Designing a minibinder for a Corchorus TF-B3 domain-containing protein

The target is a TF-B3 domain-containing protein from Corchorus, or possibly one domain of it.

Target sequence: MARISKRLSPKDVEESLAFPLPRILSVEEGEIFQLQVRDKSDQAWTFSCSIQQHQEMGLALTVGWLEFVGAKGIKADDEVILQGEFMGSQDMKLEFLIEVKRKIKLFGKDMWGNLV

Starting binder sequence: QLEQRLLRLAKALYEELKAEMEAEADDDDEEEEEEADDFFNLVFFLRMIQRFEKEGGSDGDSVEAFIRFLERQ

In silico complex, binder last:
Amino acid sequence: MARISKRLSPKDVEESLAFPLPRILSVEEGEIFQLQVRDKSDQAWTFSCSIQQHQEMGLALTVGWLEFVGAKGIKADDEVILQGEFMGSQDMKLEFLIEVKRKIKLFGKDMWGNLV
Amino acid sequence: QLEQRLLRLAKALYEELKAEMEAEADDDDEEEEEEADDFFNLVFFLRMIQRFEKEGGSDGDSVEAFIRFLERQ
């Protein structure tokens, strides 16, 4: 299953969502491409993505998602989950899904609830 | 159509990479890491398809042209 997640930093919600690359490879920086995702409400979003050098993180997949952050009220410490898969046999699609979860304190317990 | 053929090729390459990586993986601590690697591979195939659609069309629009495009990258 193609799935990545992270706990959001302040920079992720203020600037852009960044996932550090697992290894330094010959991956070109700066080229912008479009990632279409669907949220749990089946609403589609398009994020401009690129590979960029970050000061502390190094090379990272950088995702321009601030409109989504604002629309959904996403904040630092929320957890984002992105999934991708090939779907269909005759009408094949490459689809991406986005979820965001928030820690909820209920009766002294920490629980994760879906925000979007 | 050409998009469907490109997607089928990308899927086949993705599945081959996934199978190769699973054969090398340790059961205890690799599932989340394997899933992240799979995600990056999908995103990189998406980027290559989009790059081909924008820039690689000098050889025409075909699966063979896409393969040649990938070999030049």

All structures here, and every change in binding, are computed predictions that no measurement has confirmed.

1. Is R8H/F40V a gain, a loss or neutral for binding? A predicted loss, so the starting design remains the parent sequence. The binder's Phe40, on helix 2, lies against the target's Ile4, Phe19, Leu21, Pro22 and Leu61, whereas valine reaches only Leu21. On helix 1, His8 keeps Arg8's hydrogen bond to the target backbone at Ser89 but loses the one at Gln90. Both side chains are shorter, and either loss of reach could be responsible.

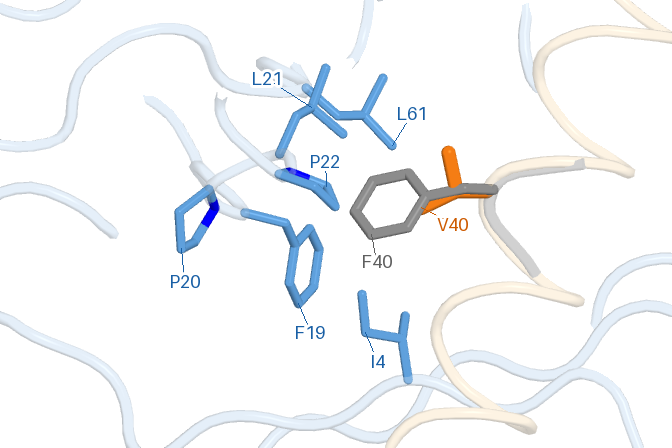
F40V, with the old side chain in gray, the new one in orange, and target residues including Ile4, Phe19, Leu21 and Leu61 in blue. These views use one predicted model apiece and draw its polar contacts as dashes; the text counts only contacts that most of the models share.

2. Is L7V/F39M worse at binding than the parent sequence? Yes, it is predicted to be far worse. The variant cannot be placed reliably, so only the old contacts offer clues. Binder Leu7 touches target Met92, while binder Phe39 nestles among target strand residues including Ile4, Leu82 and Phe96. Flexible methionine may fill that space less well than a flat ring, although its effect cannot be separated from the valine's.

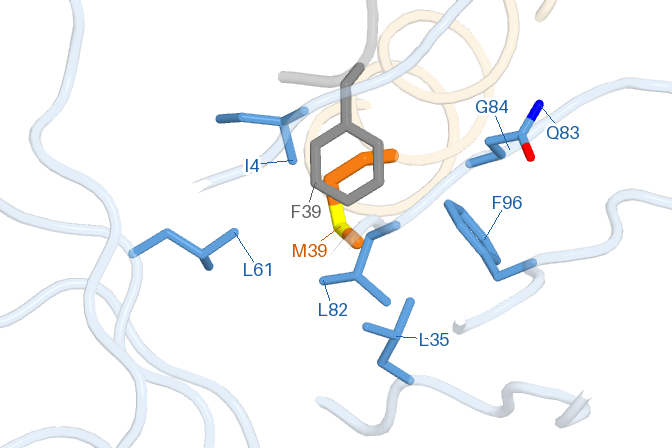
F39M, laid onto the parent's pose, near target Ile4, Leu82 and Phe96.

3. Does L42K/L46M disrupt association with the target? Yes, the modelled association weakens. The binder's Lys42 keeps leucine's neighbours, including target Phe86, Leu94 and Phe96, and adds a hydrogen bond to the Gly84 backbone. Placing a charge among such oily groups probably costs more than that bond repays. Binder Met46 also loses target Leu35, and helix 1 gives up some contact with target Phe86 and Met92.

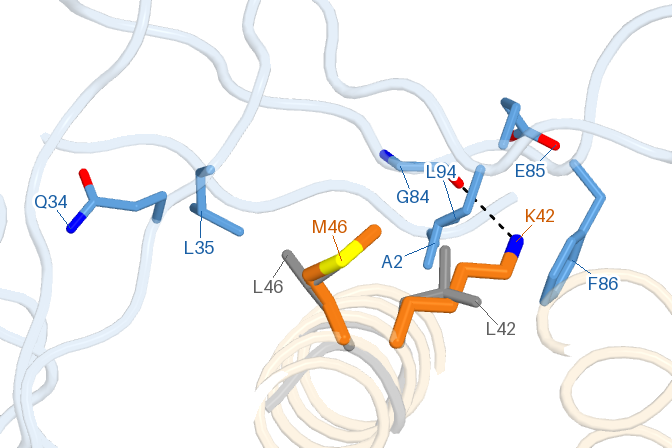
L42K/L46M beside target Leu35, Gly84, Phe86 and Leu94.

4. What is the verdict on Q4E/L7Y/R8S? Detrimental, by prediction. In the parent's helix 1, Gln4 and Arg8 hydrogen-bond to the backbone of a target loop at Ser89, Gln90 and Met92. Glu4 and Ser8 make none of those bonds, and Tyr7 rests on target Leu94 where leucine met Met92. A looser hold on the loop is a plausible cause, since charged glutamate cannot donate a hydrogen bond and serine is short.

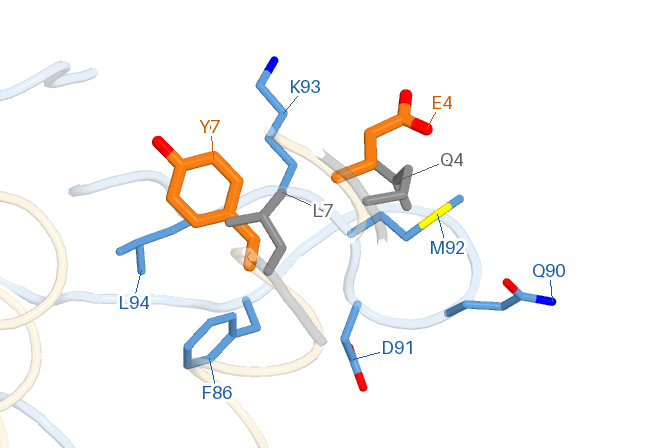
Q4E/L7Y with target Asp91, Met92 and Leu94.

5. Would you expect Q4R/R51E to improve on the parent sequence? No, it is predicted to be a setback. Binder Arg4 gains a salt bridge to target Asp91 but gives up glutamine's bond to the Met92 backbone. On helix 2, Arg51 pairs with target Glu28 and Glu31, while its replacement has no lasting contact, presumably because like charges repel.

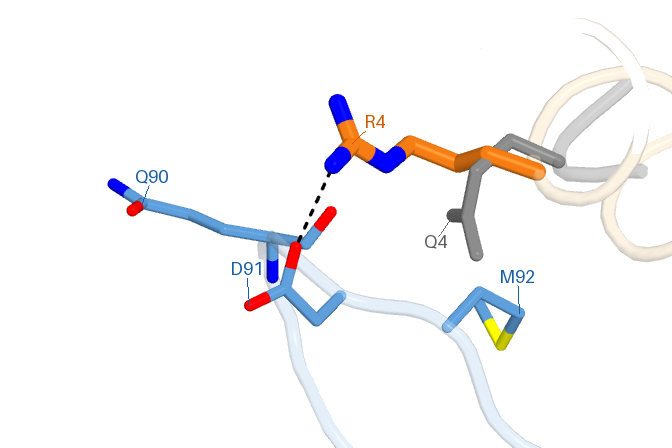
Q4R next to target Gln90, Asp91 and Met92.

6. True or false: L42A/V43I/L46S/K54H changes binding very little? False; predicted binding deteriorates sharply, and no dependable bound arrangement emerges. The parent's Leu42, Val43 and Leu46 together cover a hydrophobic surface that includes target Phe33, Leu35, Leu94 and Phe96, while its Lys54 only grazes target Ile32. Shrinking both leucines probably leaves much of that surface bare, though the other replacements may contribute.

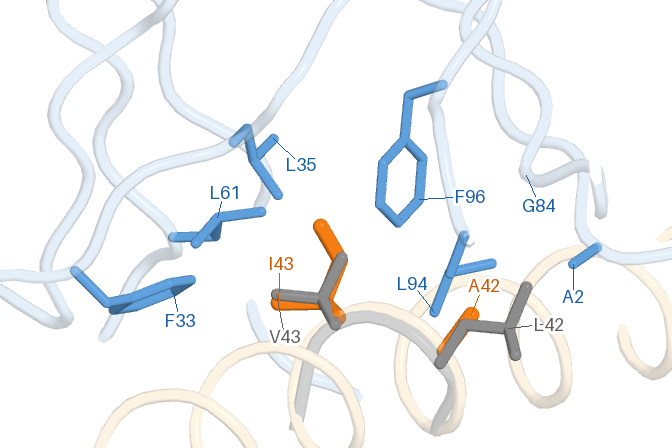
L42A/V43I among target Phe33, Leu61, Leu94 and Phe96.

7. Should Q4S/R8Q/E35N/K54G be called a gain, a loss or neutral? A large predicted loss. With no trustworthy model of the complex, the cause is uncertain. Shortening binder Gln4 and Arg8 could break their bonds to the target loop, and glycine at 54 could loosen helix 2. Binder Glu35 bonds to target Arg3 through its backbone, which asparagine could in principle still do.

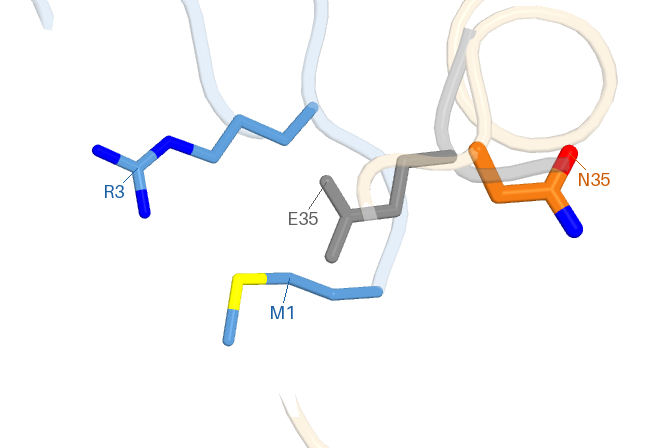
E35N alongside target Met1 and Arg3.

8. Does D37E/F39V bind less well than the parent sequence? Yes, far less well in the prediction, which leaves its placement unresolved. Binder Asp37 merely brushes target Pro22, and glutamate preserves its charge. Suspicion therefore falls on binder position 39, where valine is probably too small to span target Ile4, Leu82 and Phe96 and is also less comfortable in a helix.

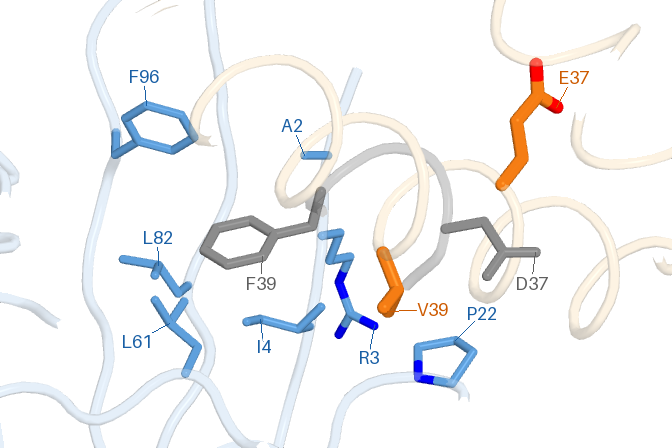
D37E/F39V with target Ile4, Pro22, Leu82 and Phe96.

9. Does K11E/F40M/L42W/R51Y disrupt the association? Yes, severe disruption is predicted, with no convincing fit to the target. Each replacement alters a contact. Binder Lys11, which lies along target Phe86 and Met92, reverses its charge. On helix 2, Phe40 loses its ring, the well-surrounded Leu42 becomes much bulkier, and Arg51 loses the charge that pairs with target Glu28 and Glu31. Any of these could matter.

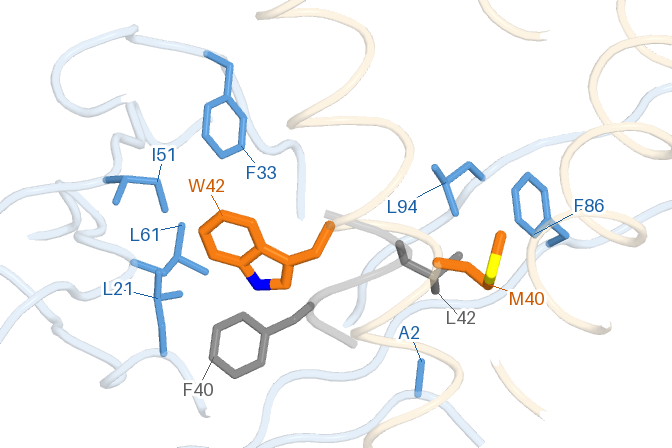
F40M/L42W, superimposed on the parent's pose, near target Leu21, Leu61, Phe86 and Leu94.

10. And the verdict on E35Q/D38L? Beneficial, by prediction, and this variant becomes the parent sequence. Binder Gln35 keeps the contacts with target Met1 and Arg3, including the bond between backbones. Binder Leu38 sits on target Ala2 as aspartate did, and binder Tyr14 now touches Ala2 and hydrogen-bonds to its backbone. A nonpolar neighbour may suit that alanine better than an acid, but neither replacement is tested alone.

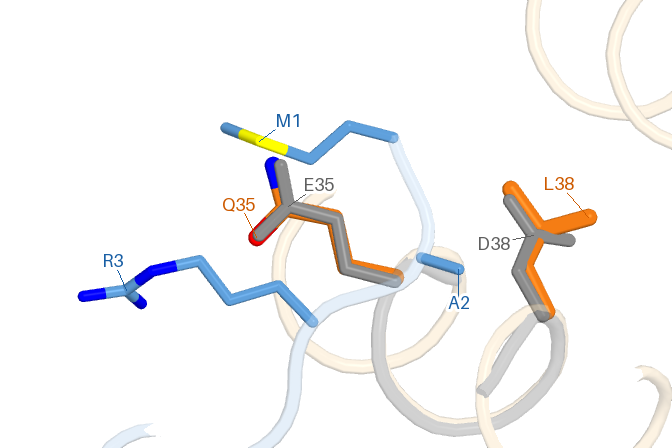
E35Q/D38L beside target Met1, Ala2 and Arg3.

11. Is F40V/F44R/Q50P/R51K predicted to be an improvement? No, it is a long way backward. Binder Val40 touches only target Leu21 and Ile24, giving up most of phenylalanine's patch. Binder Pro50 loses glutamine's bond to the target's Gln34 backbone and may distort the helix, while the adjacent Lys51 finds no steady partner. New salt bridges, from binder Arg44 to target Glu28 and binder Glu33 to target Arg23, apparently cannot compensate.

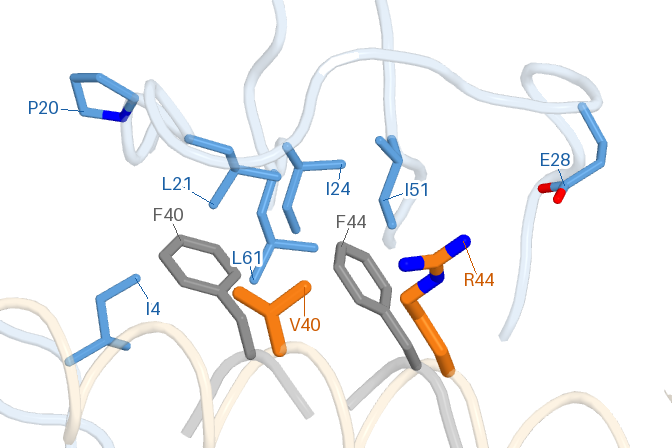
F40V/F44R with target Leu21, Ile24 and Glu28.

12. True or false: D28A/E34V/R47H leaves binding about the same? False; predicted binding improves, and these replacements are carried forward. Binder His47 still lies against target Glu31 and Phe33, but lacks arginine's bond to the backbone of target Glu28. Binder positions 28 and 34 have no stable target contact before or after. Elsewhere, binder Glu22 gains a hydrogen bond to the target's Met1 backbone. The contacts do not clearly explain the gain.

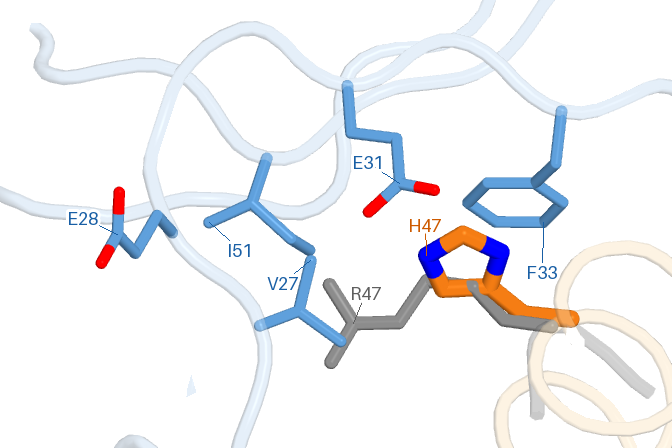
R47H near target Glu28, Glu31 and Phe33.

13. Gain, loss or neutral for L7H/V43Q/Q73E? A large computed loss, with no reliable position for the binder. The parent's Val43 sits against target Phe33, Leu61 and Phe96, where a longer, polar glutamine would probably fit poorly. Binder His7 likewise brings polarity to the contact with target Met92. The binder's terminal Gln73 has no regular partner and seems less likely to matter.

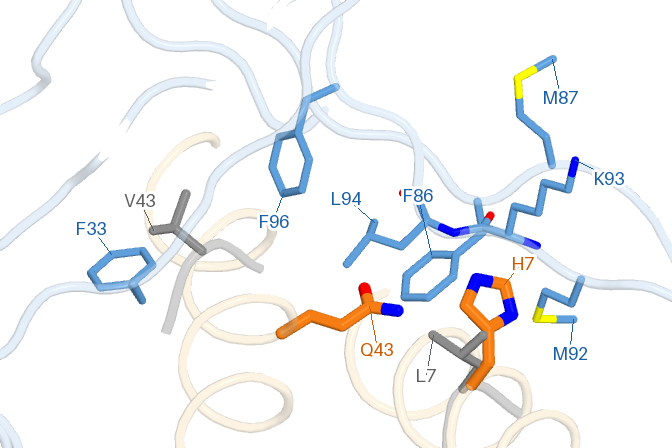
L7H/V43Q, placed on the parent's pose, with target Phe33, Met92 and Phe96.

14. Is Q1S/E33A/F44R/R51K worse at binding than the parent sequence? No, it is predicted to be better and becomes the new parent. Binder Lys51 preserves the salt bridge to target Glu31. Binder Arg44 only skims target Val27, where phenylalanine rested on target Ile51, and binder positions 1 and 33 remain without steady contacts. Target Glu31 even loses touch with binder His47 and has the like-charged binder Glu55 nearby, so the contacts leave this gain unexplained. F44R/R51K also appears in step 11, which suggests that F40V or Q50P drives the loss there.

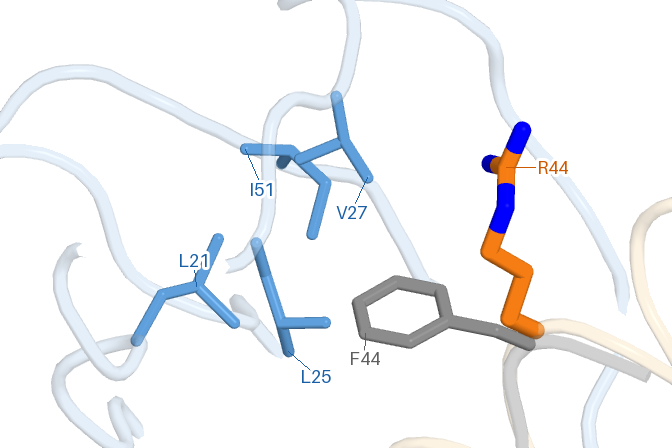
F44R among target Leu21, Leu25, Val27 and Ile51.

15. Does L38Y/V43A/L46V disrupt the association? Yes, it is predicted to weaken greatly. Binder Ala43 scarcely reaches target Phe33, Leu61 and Phe96, all of which valine contacts. Binder Tyr38 still meets target Ala2, and binder Val46 keeps target Leu35 and Phe96 while adding Leu94. A gap at position 43 is thus a likely cause, though binder Glu22 and Phe39 also lose their contacts with target Met1 and Gln83, respectively.

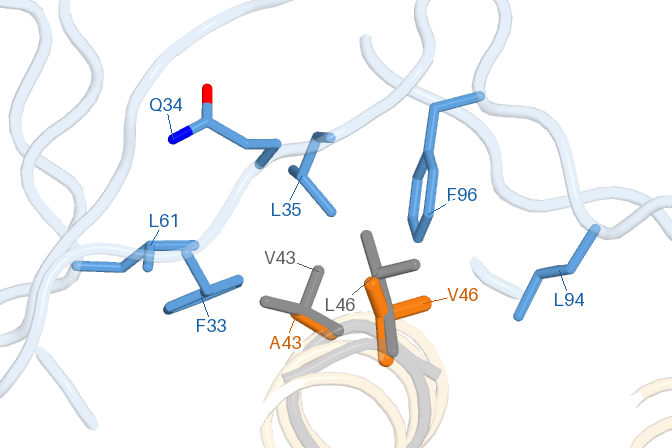
V43A/L46V with target Phe33, Leu35, Leu61 and Phe96.

16. What verdict does R8L/Y14F/A36Y/F40V receive? Detrimental to predicted binding, so the parent sequence stands. Binder Leu8 cannot make arginine's bonds to target Ser89 and Gln90, and binder Phe14, lacking a hydroxyl, loses the bond to target Ala2. Binder Tyr36 gains a bond to the target's Pro20 backbone but loses the backbone pairing with Arg3. Binder Val40 touches only target Leu21. These losses probably outweigh the new contacts.

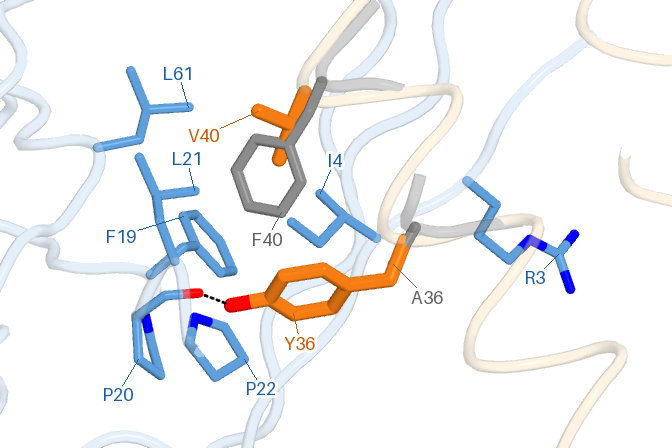
A36Y/F40V beside target Arg3, Ile4, Pro20 and Leu21.

The best design comes from step 14 and is predicted to bind far better than the start. It combines E35Q/D38L, D28A/E34V/R47H and Q1S/E33A/F44R/R51K, and its interface is modelled with confidence.

Final binder sequence: SLEQRLLRLAKALYEELKAEMEAEADDADEEEAVQADLFFNLVRFLHMIQKFEKEGGSDGDSVEAFIRFLERQ

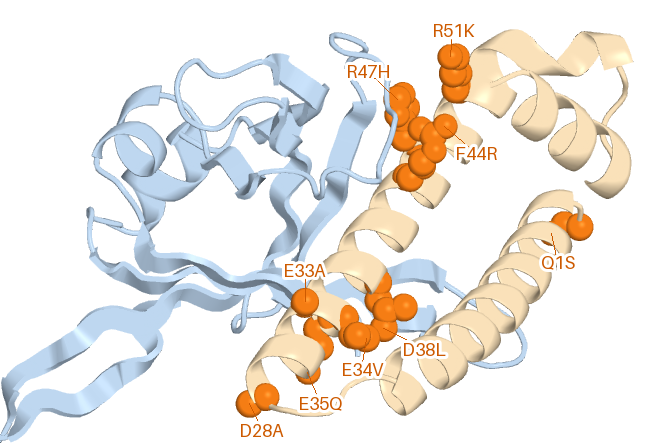
The whole final complex, with the target in pale blue, the binder in pale orange and side chains that differ from the start as orange spheres.

What does this target want from a binder? The predictions favor a hydrophobic face on helix 2, with phenylalanine at 39 and 40, leucine at 42 and 46, and valine at 43. Together these cover the target surface around Ile4, Leu21, Phe33, Leu35, Leu61, Phe86 and Phe96. Every step that alters this face lowers predicted binding, although always with more than one replacement at once.

Around that core, the predictions favor binder side chains that can donate hydrogen bonds to the target backbone: Gln4 and Arg8 at the loop from Ser89 to Met92, Tyr14 at Ala2, and Gln50 at Gln34. They also favor keeping the backbone pairing of binder positions 35 and 36 with target Arg3, a leucine at 38 against target Ala2, and a positive charge at 51 facing target Glu31. Each improvement removes acidic side chains between binder positions 28 and 38, though no step isolates that effect. The changes to avoid are shrinking, overfilling or adding polarity to the core, removing those hydrogen-bond donors, and putting proline or glycine late in helix 2.